The binder covered a largely helical surface of a bacterial tRNA (cytidine(34)-2'-O)-methyltransferase. Two target helices offered alanines and other nonpolar side chains, with strand residues and several charged groups alongside them.

Target sequence: MFHVILVAPEIPPNTGNVIRLCANAGARLHLVEPLGFDLSAAQLRRAGMDYVDLAMVTVHADWAACRAMLKAEGAGRLFALTIKGTRPYARSGVSNATSPDFSPDDAFVFGSESSGLPANVLADIAPENRLRLPMMPSNRCLNLSNTVAIVVYEAWRQNGFAGGA

Starting binder, a 66-residue miniprotein: DPGRPPLPRVEMVLAHVEKLIRRIEAALAESSSRYPRRAFKAYIRELKGFRKLFRKDIREQRRAMQ

The predicted pose of the binder on its target:
Amino acid sequence: MFHVILVAPEIPPNTGNVIRLCANAGARLHLVEPLGFDLSAAQLRRAGMDYVDLAMVTVHADWAACRAMLKAEGAGRLFALTIKGTRPYARSGVSNATSPDFSPDDAFVFGSESSGLPANVLADIAPENRLRLPMMPSNRCLNLSNTVAIVVYEAWRQNGFAGGA
Amino acid sequence: DPGRPPLPRVEMVLAHVEKLIRRIEAALAESSSRYPRRAFKAYIRELKGFRKLFRKDIREQRRAMQ
Repeated sequence: MFHVILVAPEIPPNTGNVIRLCANAGARLHLVEPLGFDLSAAQLRRAGMDYVDLAMVTVHADWAACRAMLKAEGAGRLFALTIKGTRPYARSGVSNATSPDFSPDDAFVFGSESSGLPANVLADIAPENRLRLPMMPSNRCLNLSNTVAIVVYEAWRQNGFAGGA
Repeated sequence: DPGRPPLPRVEMVLAHVEKLIRRIEAALAESSSRYPRRAFKAYIRELKGFRKLFRKDIREQRRAMQ
């Protein structure tokens, strides 16, 4: 199964959307403190999660704890989604040179909405695994939940939508 | 019951929970001081709680289909 990691997420609707996405795509979700909001069973239910979805969400005190759990769970490579990434997240229909082929247990790490990924997190991710989403020229960033959805569905597509209907 | 997750979804998530329990237990059995053992034991306990709930739900749904 794919892993999704949100490091220090700040905006509750974005995290709620990611929780729902991961449940629908059969992905394991990791939230790394600090969270910009309080997370409770009632708030998770308001985000549209049922008790089955809660089993796939874990909150970690820090990045080191998250890494240890990812290793124990048998997660594959760590990929960072960052505007500083030099490798496209997926191949284009015109050129397919450098994008990754995702394996079933690969992990995707996303930073906070305001600050992106901390330096200590990026330092643990190989430079070739630092990915970007192409955008029209702009100073804008994609919404966190949209970025997660794009990457998870591409990785899932590459793996034949395993477990999907 | 429209508020109840469908049986195939509960079965799929249970399979993942059981896989996670086995992997984390195997990591603890290595006796590595690098693992945060208290945190891992807490996660295993939580996952085992979910496993119990899902097994119960599957039995109830299967009985309702007979």

The binder lay across this surface with two helices and a loop. Its P5, V13, F50, F54 and D57 gathered around the target helix spanning Y51 to M56, while its I24, A27 and F40 met the helix carrying A68 to E73. All structures and effects on binding described here came from computation, and none was measured. Each trial made one or more swaps in the best binder so far, called the reference.

## Trial 1: V17→I + Y35→W

Consider first V17→I + Y35→W, which left predicted binding about the same. In the binder's first helix, isoleucine only grazed target A55, as valine had. In the second helix, tryptophan rested on target A68 and K71, which tyrosine had merely brushed, but binder A27 lost target A72. Gain and loss may have cancelled, and the starting design remained the reference.

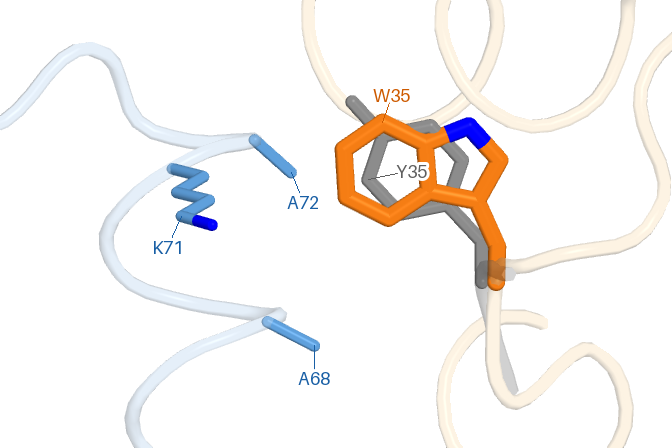
Y35→W beside target A68, K71 and A72, with the old side chain gray, the new one orange and target residues blue. Dashes in these pictures mark polar contacts in a single prediction; the discussion ignores those that don't recur across predictions.

## Trial 2: F54→I + D57→N

What F54→I + D57→N did was reduce predicted binding. In the second helix, F54 had spanned target Y51, V52 and A55, whereas isoleucine reached only Y51. Asparagine preserved the aspartate's hydrogen bond to target Y51, so the missing ring was the likelier cause. Neither swap was kept.

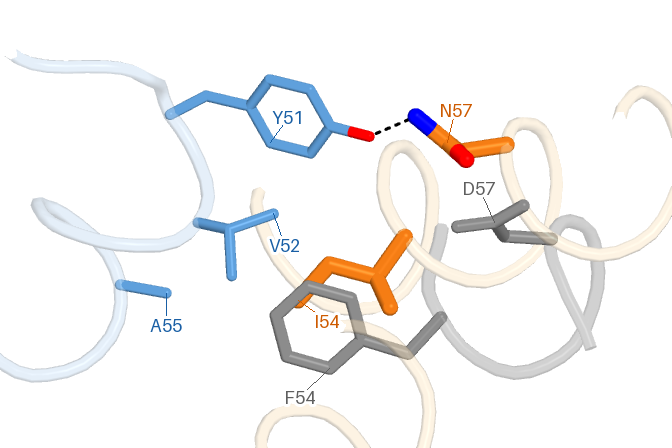
F54→I + D57→N near target Y51, V52 and A55.

## Trial 3: H16→D + Y35→R

The computed effect of H16→D + Y35→R on binding was favorable, and the variant became the reference. Aspartate lay against target M1 and M56, like the histidine before it, and binder L20 now reached M1 too. Arginine traded faint contacts around target A68 for a faint one with D62. Attraction between those opposite charges may have helped, but neither swap was tested alone.

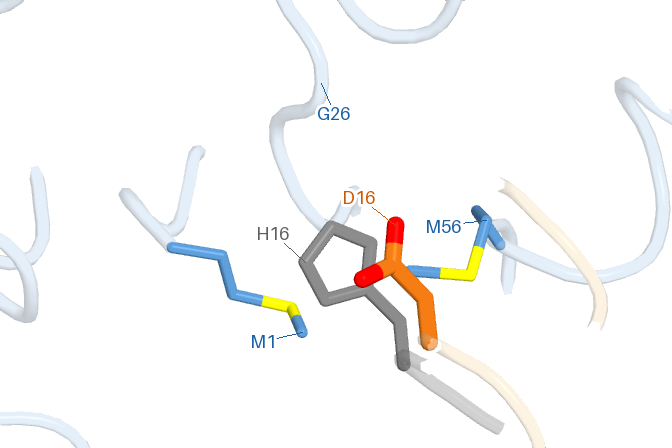
H16→D with target M1, G26 and M56.

## Trial 4: R23→V + A39→M

Modelled with the target, the R23→V + A39→M variant appeared to bind more weakly and was dropped. In the first helix, R23 had made a hydrogen bond to the backbone of target E73 and a salt bridge with D105. Valine still touched E73 but could form neither bond. Methionine reached target A65 from the second helix, while binder L20 lost target M1 and binder F40 lost target A68. The losses presumably outweighed the new packing.

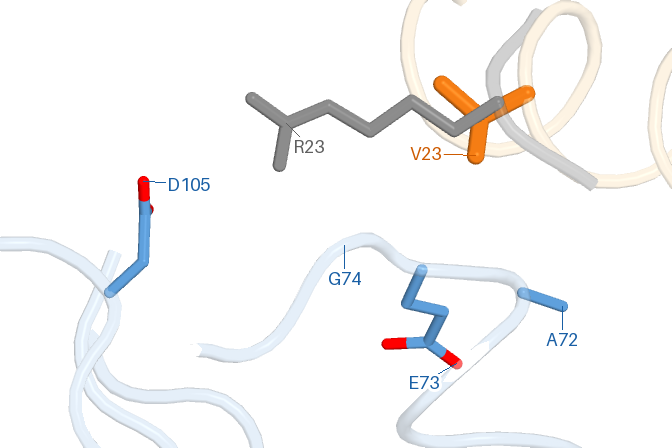
R23→V beside target A72, E73, G74 and D105.

## Trial 5: V13→F + F50→L

V13→F + F50→L was strongly unfavorable for predicted binding and was not kept. Phenylalanine at 13 added target A23 and M56 to the valine's contact with V52. Leucine at 50 held target A55 but lost L54, and binder I24 shifted from target M69 to A72. Extra bulk on one binder helix and less on the other may have disturbed how the pair sat.

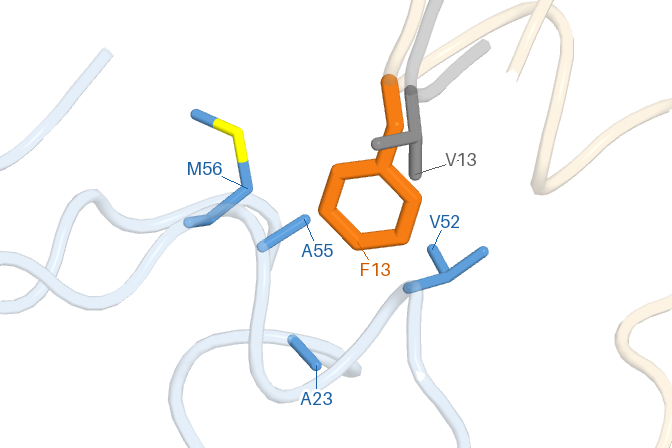
V13→F among target A23, V52, A55 and M56.

## Trial 6: F54→V

With F54→V, predicted binding moved sharply downward, and the reference stood. Valine retained target Y51 but gave up V52 and A55. This lone swap showed the importance of binder F54: a short, branched side chain, although hydrophobic, apparently could not cover the patch as the ring did.

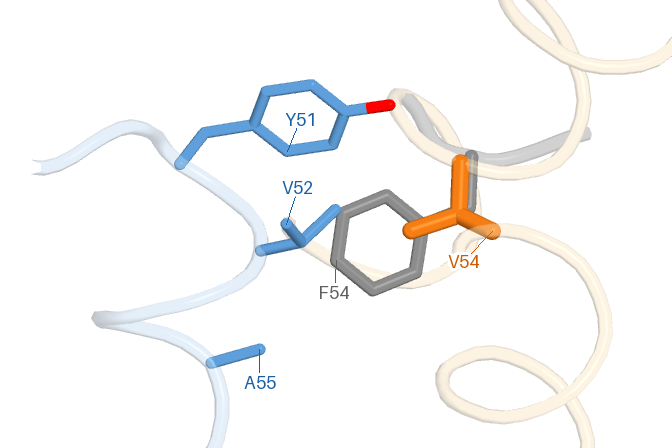
F54→V facing target Y51, V52 and A55.

## Trial 7: R23→T + F40→N

Take next R23→T + F40→N, which badly hurt predicted binding and was discarded. The variant could not be placed reliably on the target, so its contacts were unknown. The swaps removed both the arginine that bonded to target E73 and D105 and the ring that covered target A68, M69 and A72. Short polar side chains were probably poor substitutes.

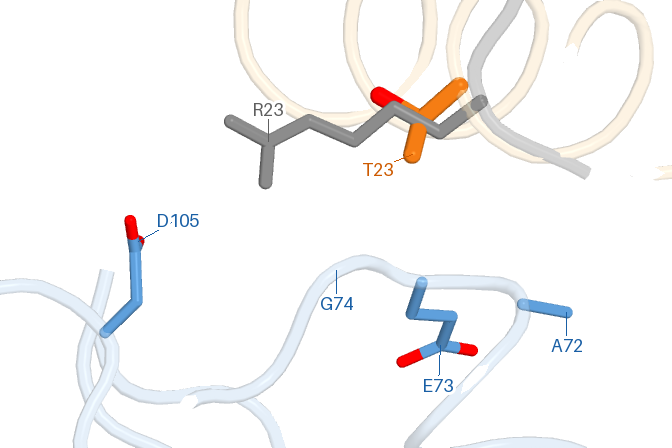
R23→T near target A72, E73, G74 and D105.

## Trial 8: Y43→W + F54→W

What Y43→W + F54→W did was greatly weaken modelled binding, leaving no dependable arrangement of the complex. In the reference, which was retained, binder Y43 lay against target R28, T58 and M69 and hydrogen-bonded to R28 and the A55 backbone. Tryptophan may have been too bulky there, on the patch covered by binder F54, or at both sites.

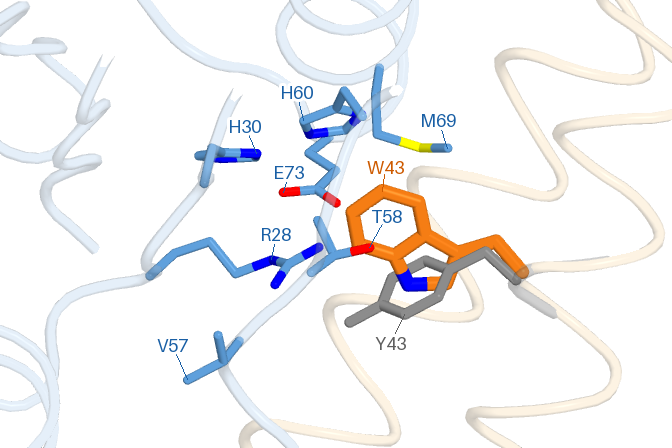
Y43→W, overlaid on the reference pose, with target R28, T58, M69 and their neighbors.

## Trial 9: L20→N + F54→Y

The predicted effect of L20→N + F54→Y on binding was severely detrimental, and the pair was rejected. The binder's position became uncertain. Asparagine put a polar amide where leucine had met target M1, M56 and E73, and tyrosine added a hydroxyl to a ring that had faced a mostly nonpolar patch. Either group could have been costly to bury.

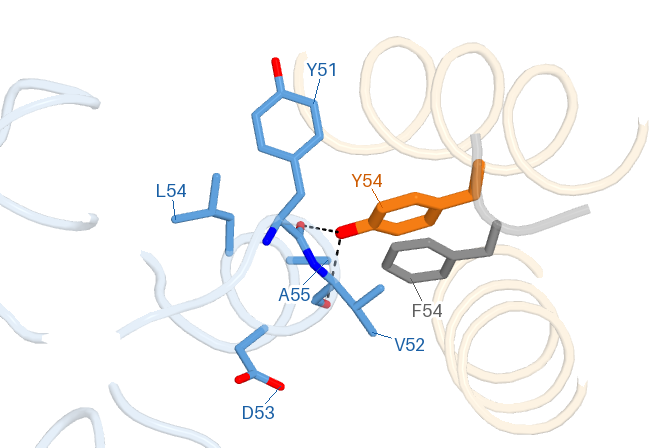
F54→Y alongside target Y51 through A55.

## Trial 10: P5→E + F50→E

In the model, the P5→E + F50→E variant seemed a far weaker binder and was set aside. No trustworthy complex emerged. The loop proline had rested on target Y51 and V52, and the phenylalanine on target L54 and A55. Glutamate prefers water, so two carboxylates plausibly suited this hydrophobic stretch poorly.

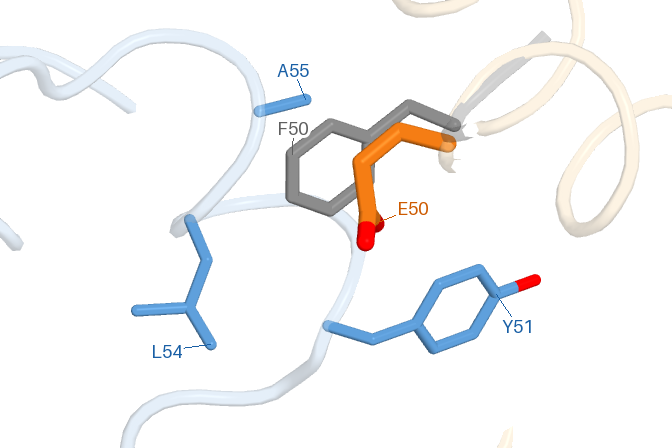
F50→E, overlaid on the reference pose, with target Y51, L54 and A55.

## Trial 11: S33→D

S33→D was neutral for predicted binding and was not adopted. Neither serine nor aspartate made lasting contact with the target from this binder loop, which probably explained why the added charge mattered so little.

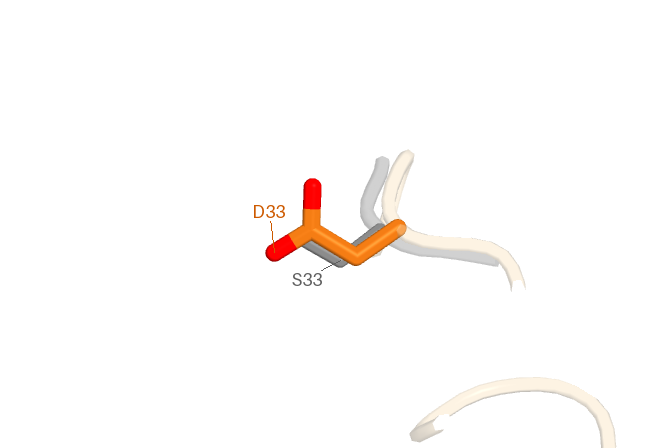
S33→D, with no target residue near enough to draw.

## Trial 12: F40→I + F54→W

For F40→I + F54→W, the direction of computed binding was steeply downward, and the reference stayed. The binder found no well-defined position. Isoleucine may have covered too little of target A68, M69 and A72, or tryptophan may have crowded target Y51, V52 and A55. As in trial 8, the tryptophan's share could not be separated.

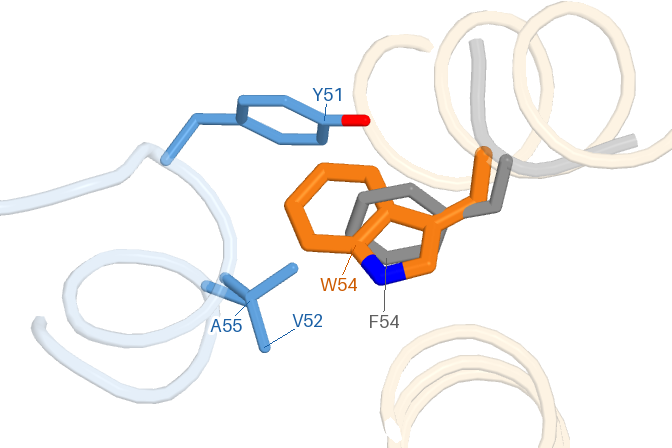
F54→W beside target Y51, V52 and A55.

## Trial 13: A39→G + F40→L

Turning to A39→G + F40→L, this pair hurt predicted binding and was not kept. Glycine, like alanine, only skimmed target M69. Leucine held target M69 and A72 but lost A68, and binder I24 moved from target M69 to A72. Reduced coverage could have been responsible, as could glycine's tendency to loosen a helix.

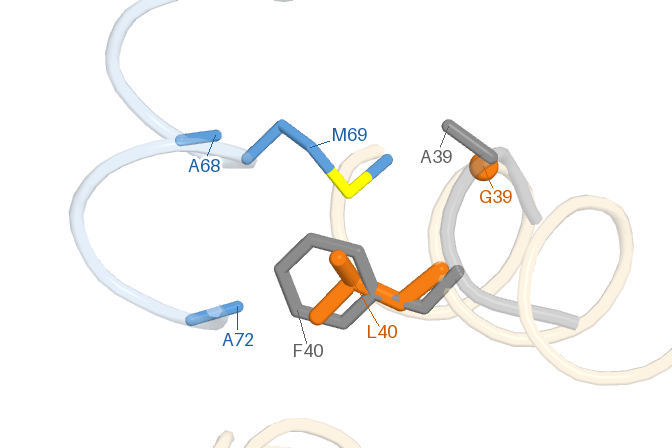
A39→G + F40→L near target A68, M69 and A72.

## Trial 14: L20→R + F50→Y

What L20→R + F50→Y did was leave predicted binding about as it was, so the reference held. Arginine gave up leucine's contacts with target M1 and M56, formed a salt bridge with E73 and hydrogen-bonded to T58 and the A55 backbone, but it also approached the target's positive R28. That residue gained a salt bridge with binder D16 and parted from binder Y43. Tyrosine at 50 kept target A55 but lost L54. The new polar bonds seemingly just offset the repulsion and lost packing.

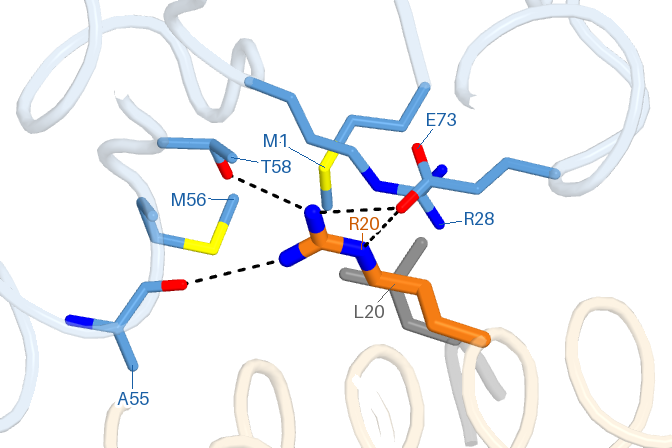
L20→R among target M1, R28, A55, M56, T58 and E73.

## Trial 15: R9→E + F50→Y

The effect of R9→E + F50→Y on modelled binding was highly detrimental, and both swaps were dropped. Reversing the charge at 9 replaced a salt bridge to target D53 with a contact to V52, which binder V13 no longer reached. Tyrosine covered target Y51, L54 and A55 and had been tolerated in trial 14, so suspicion fell mainly on the glutamate.

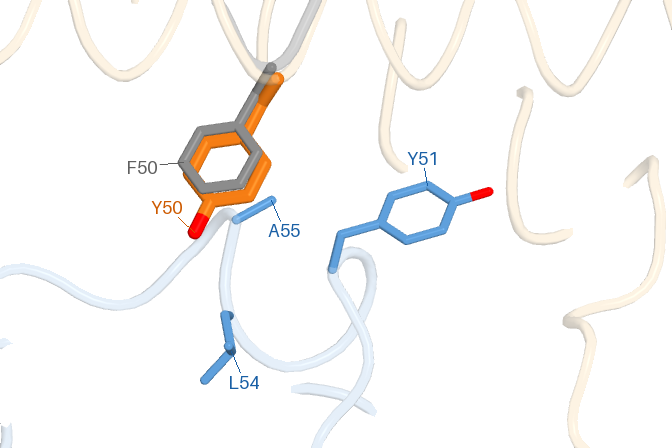
F50→Y with target Y51, L54 and A55.

## Trial 16: I24→F + D57→Y

Modelled in complex, the I24→F + D57→Y variant looked a much weaker binder and went no further. Its placement was too doubtful to give contacts. Isoleucine had fitted against target M69 and E73, and aspartate had hydrogen-bonded to target Y51. A large ring at either site might have obstructed close approach.

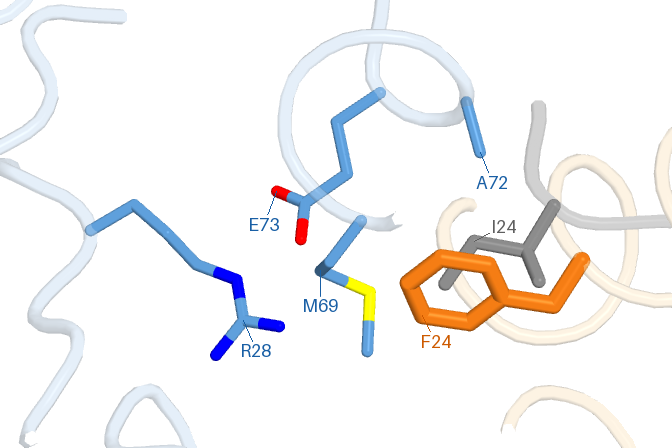
I24→F near target R28, M69, A72 and E73.

## Trial 17: L20→M + A39→I

L20→M + A39→I was favorable for predicted binding and gave the new reference. Methionine kept target M56 and exchanged M1 and E73 for R28. Isoleucine settled on target A65, whereas alanine had scarcely reached M69, and binder V10 gained target V52. A flexible chain at 20 and more nonpolar bulk at 39 may both have improved the fit, although reaching A65 had not been enough in trial 4.

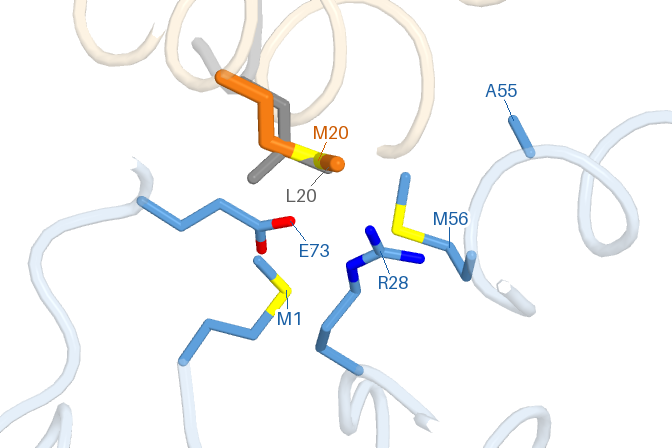
L20→M among target M1, R28, A55, M56 and E73.

## Trial 18: Y43→K

With Y43→K, predicted binding moved upward, and the swap was carried forward. Lysine preserved the tyrosine's packing against target T58 and M69 and added a hydrogen bond to T58. Its slender chain and polar tip apparently suited this site well enough to outweigh the nearby positive charge of target R28.

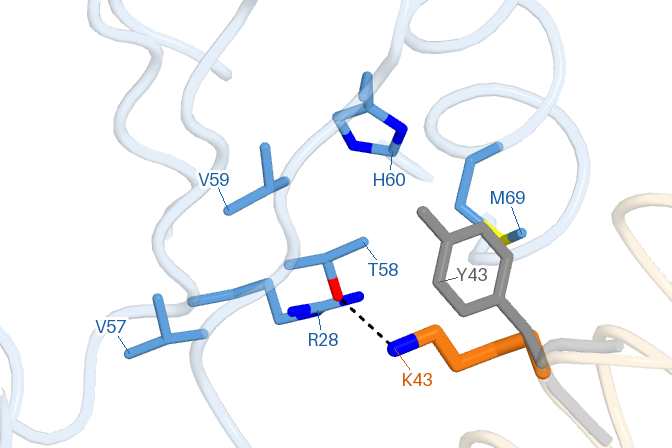
Y43→K with target R28, T58, M69 and their neighbors.

## Trial 19: V13→N

Consider V13→N, which made little difference to predicted binding and was not adopted. Asparagine leaned on target V52 just as valine had, suggesting that a compact side chain at this first-helix position did not have to be nonpolar.

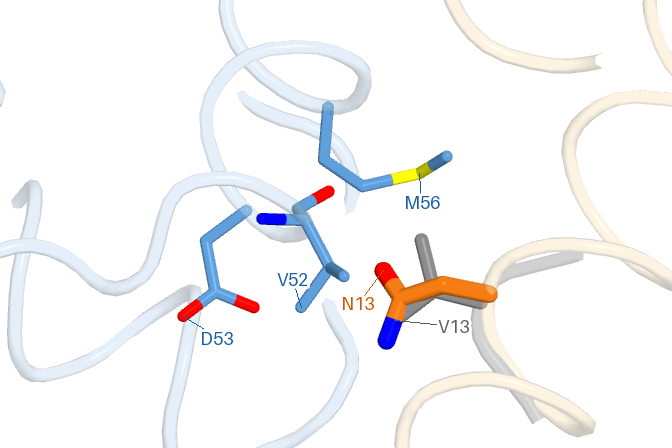
V13→N beside target V52, D53 and M56.

## The resulting interface

The best design came from trial 18. It carried H16→D + L20→M + Y35→R + A39→I + Y43→K and was predicted to bind far better than the start, with a confidently modelled interface.

Final binder: DPGRPPLPRVEMVLADVEKMIRRIEAALAESSSRRPRRIFKAKIRELKGFRKLFRKDIREQRRAMQ

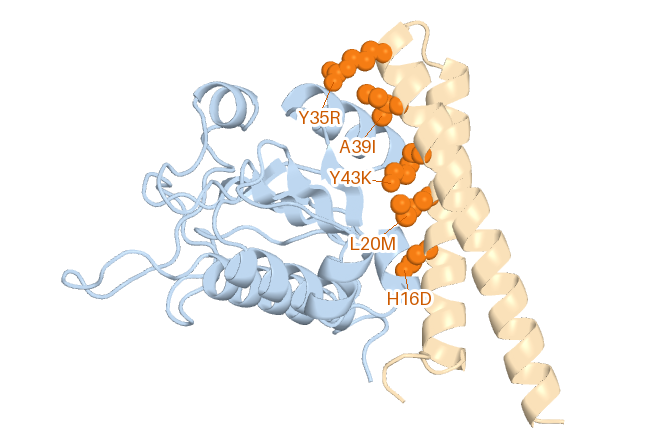
The whole final complex, with the target pale blue, the binder pale orange and side chains that differ from the start as orange spheres.

The predictions favored phenylalanines on both target helices. The clearest case was binder F54, over target Y51, V52 and A55. Paired swaps also supported binder F40, over target A68, M69 and A72, and an aromatic ring at 50, where tyrosine was tolerated in one combination. Around these rings, the favored binders kept R9 paired with target D53, R23 bonded to the backbone of target E73, and P5 and I24 as nonpolar supports.

Near the target's strands, the predictions preferred lysine to tyrosine at binder position 43, facing target T58. Binder M20 and I39 were beneficial as a pair, as were D16 and R35, the latter ending in a salt bridge with target D62. The models argued against shrinking F54 and, less certainly because the swaps came in pairs, against enlarging it, reversing the charge at 9, shortening R23, placing large rings at 13, 24 or 57, and putting polar or charged side chains at 5, 40 or 50.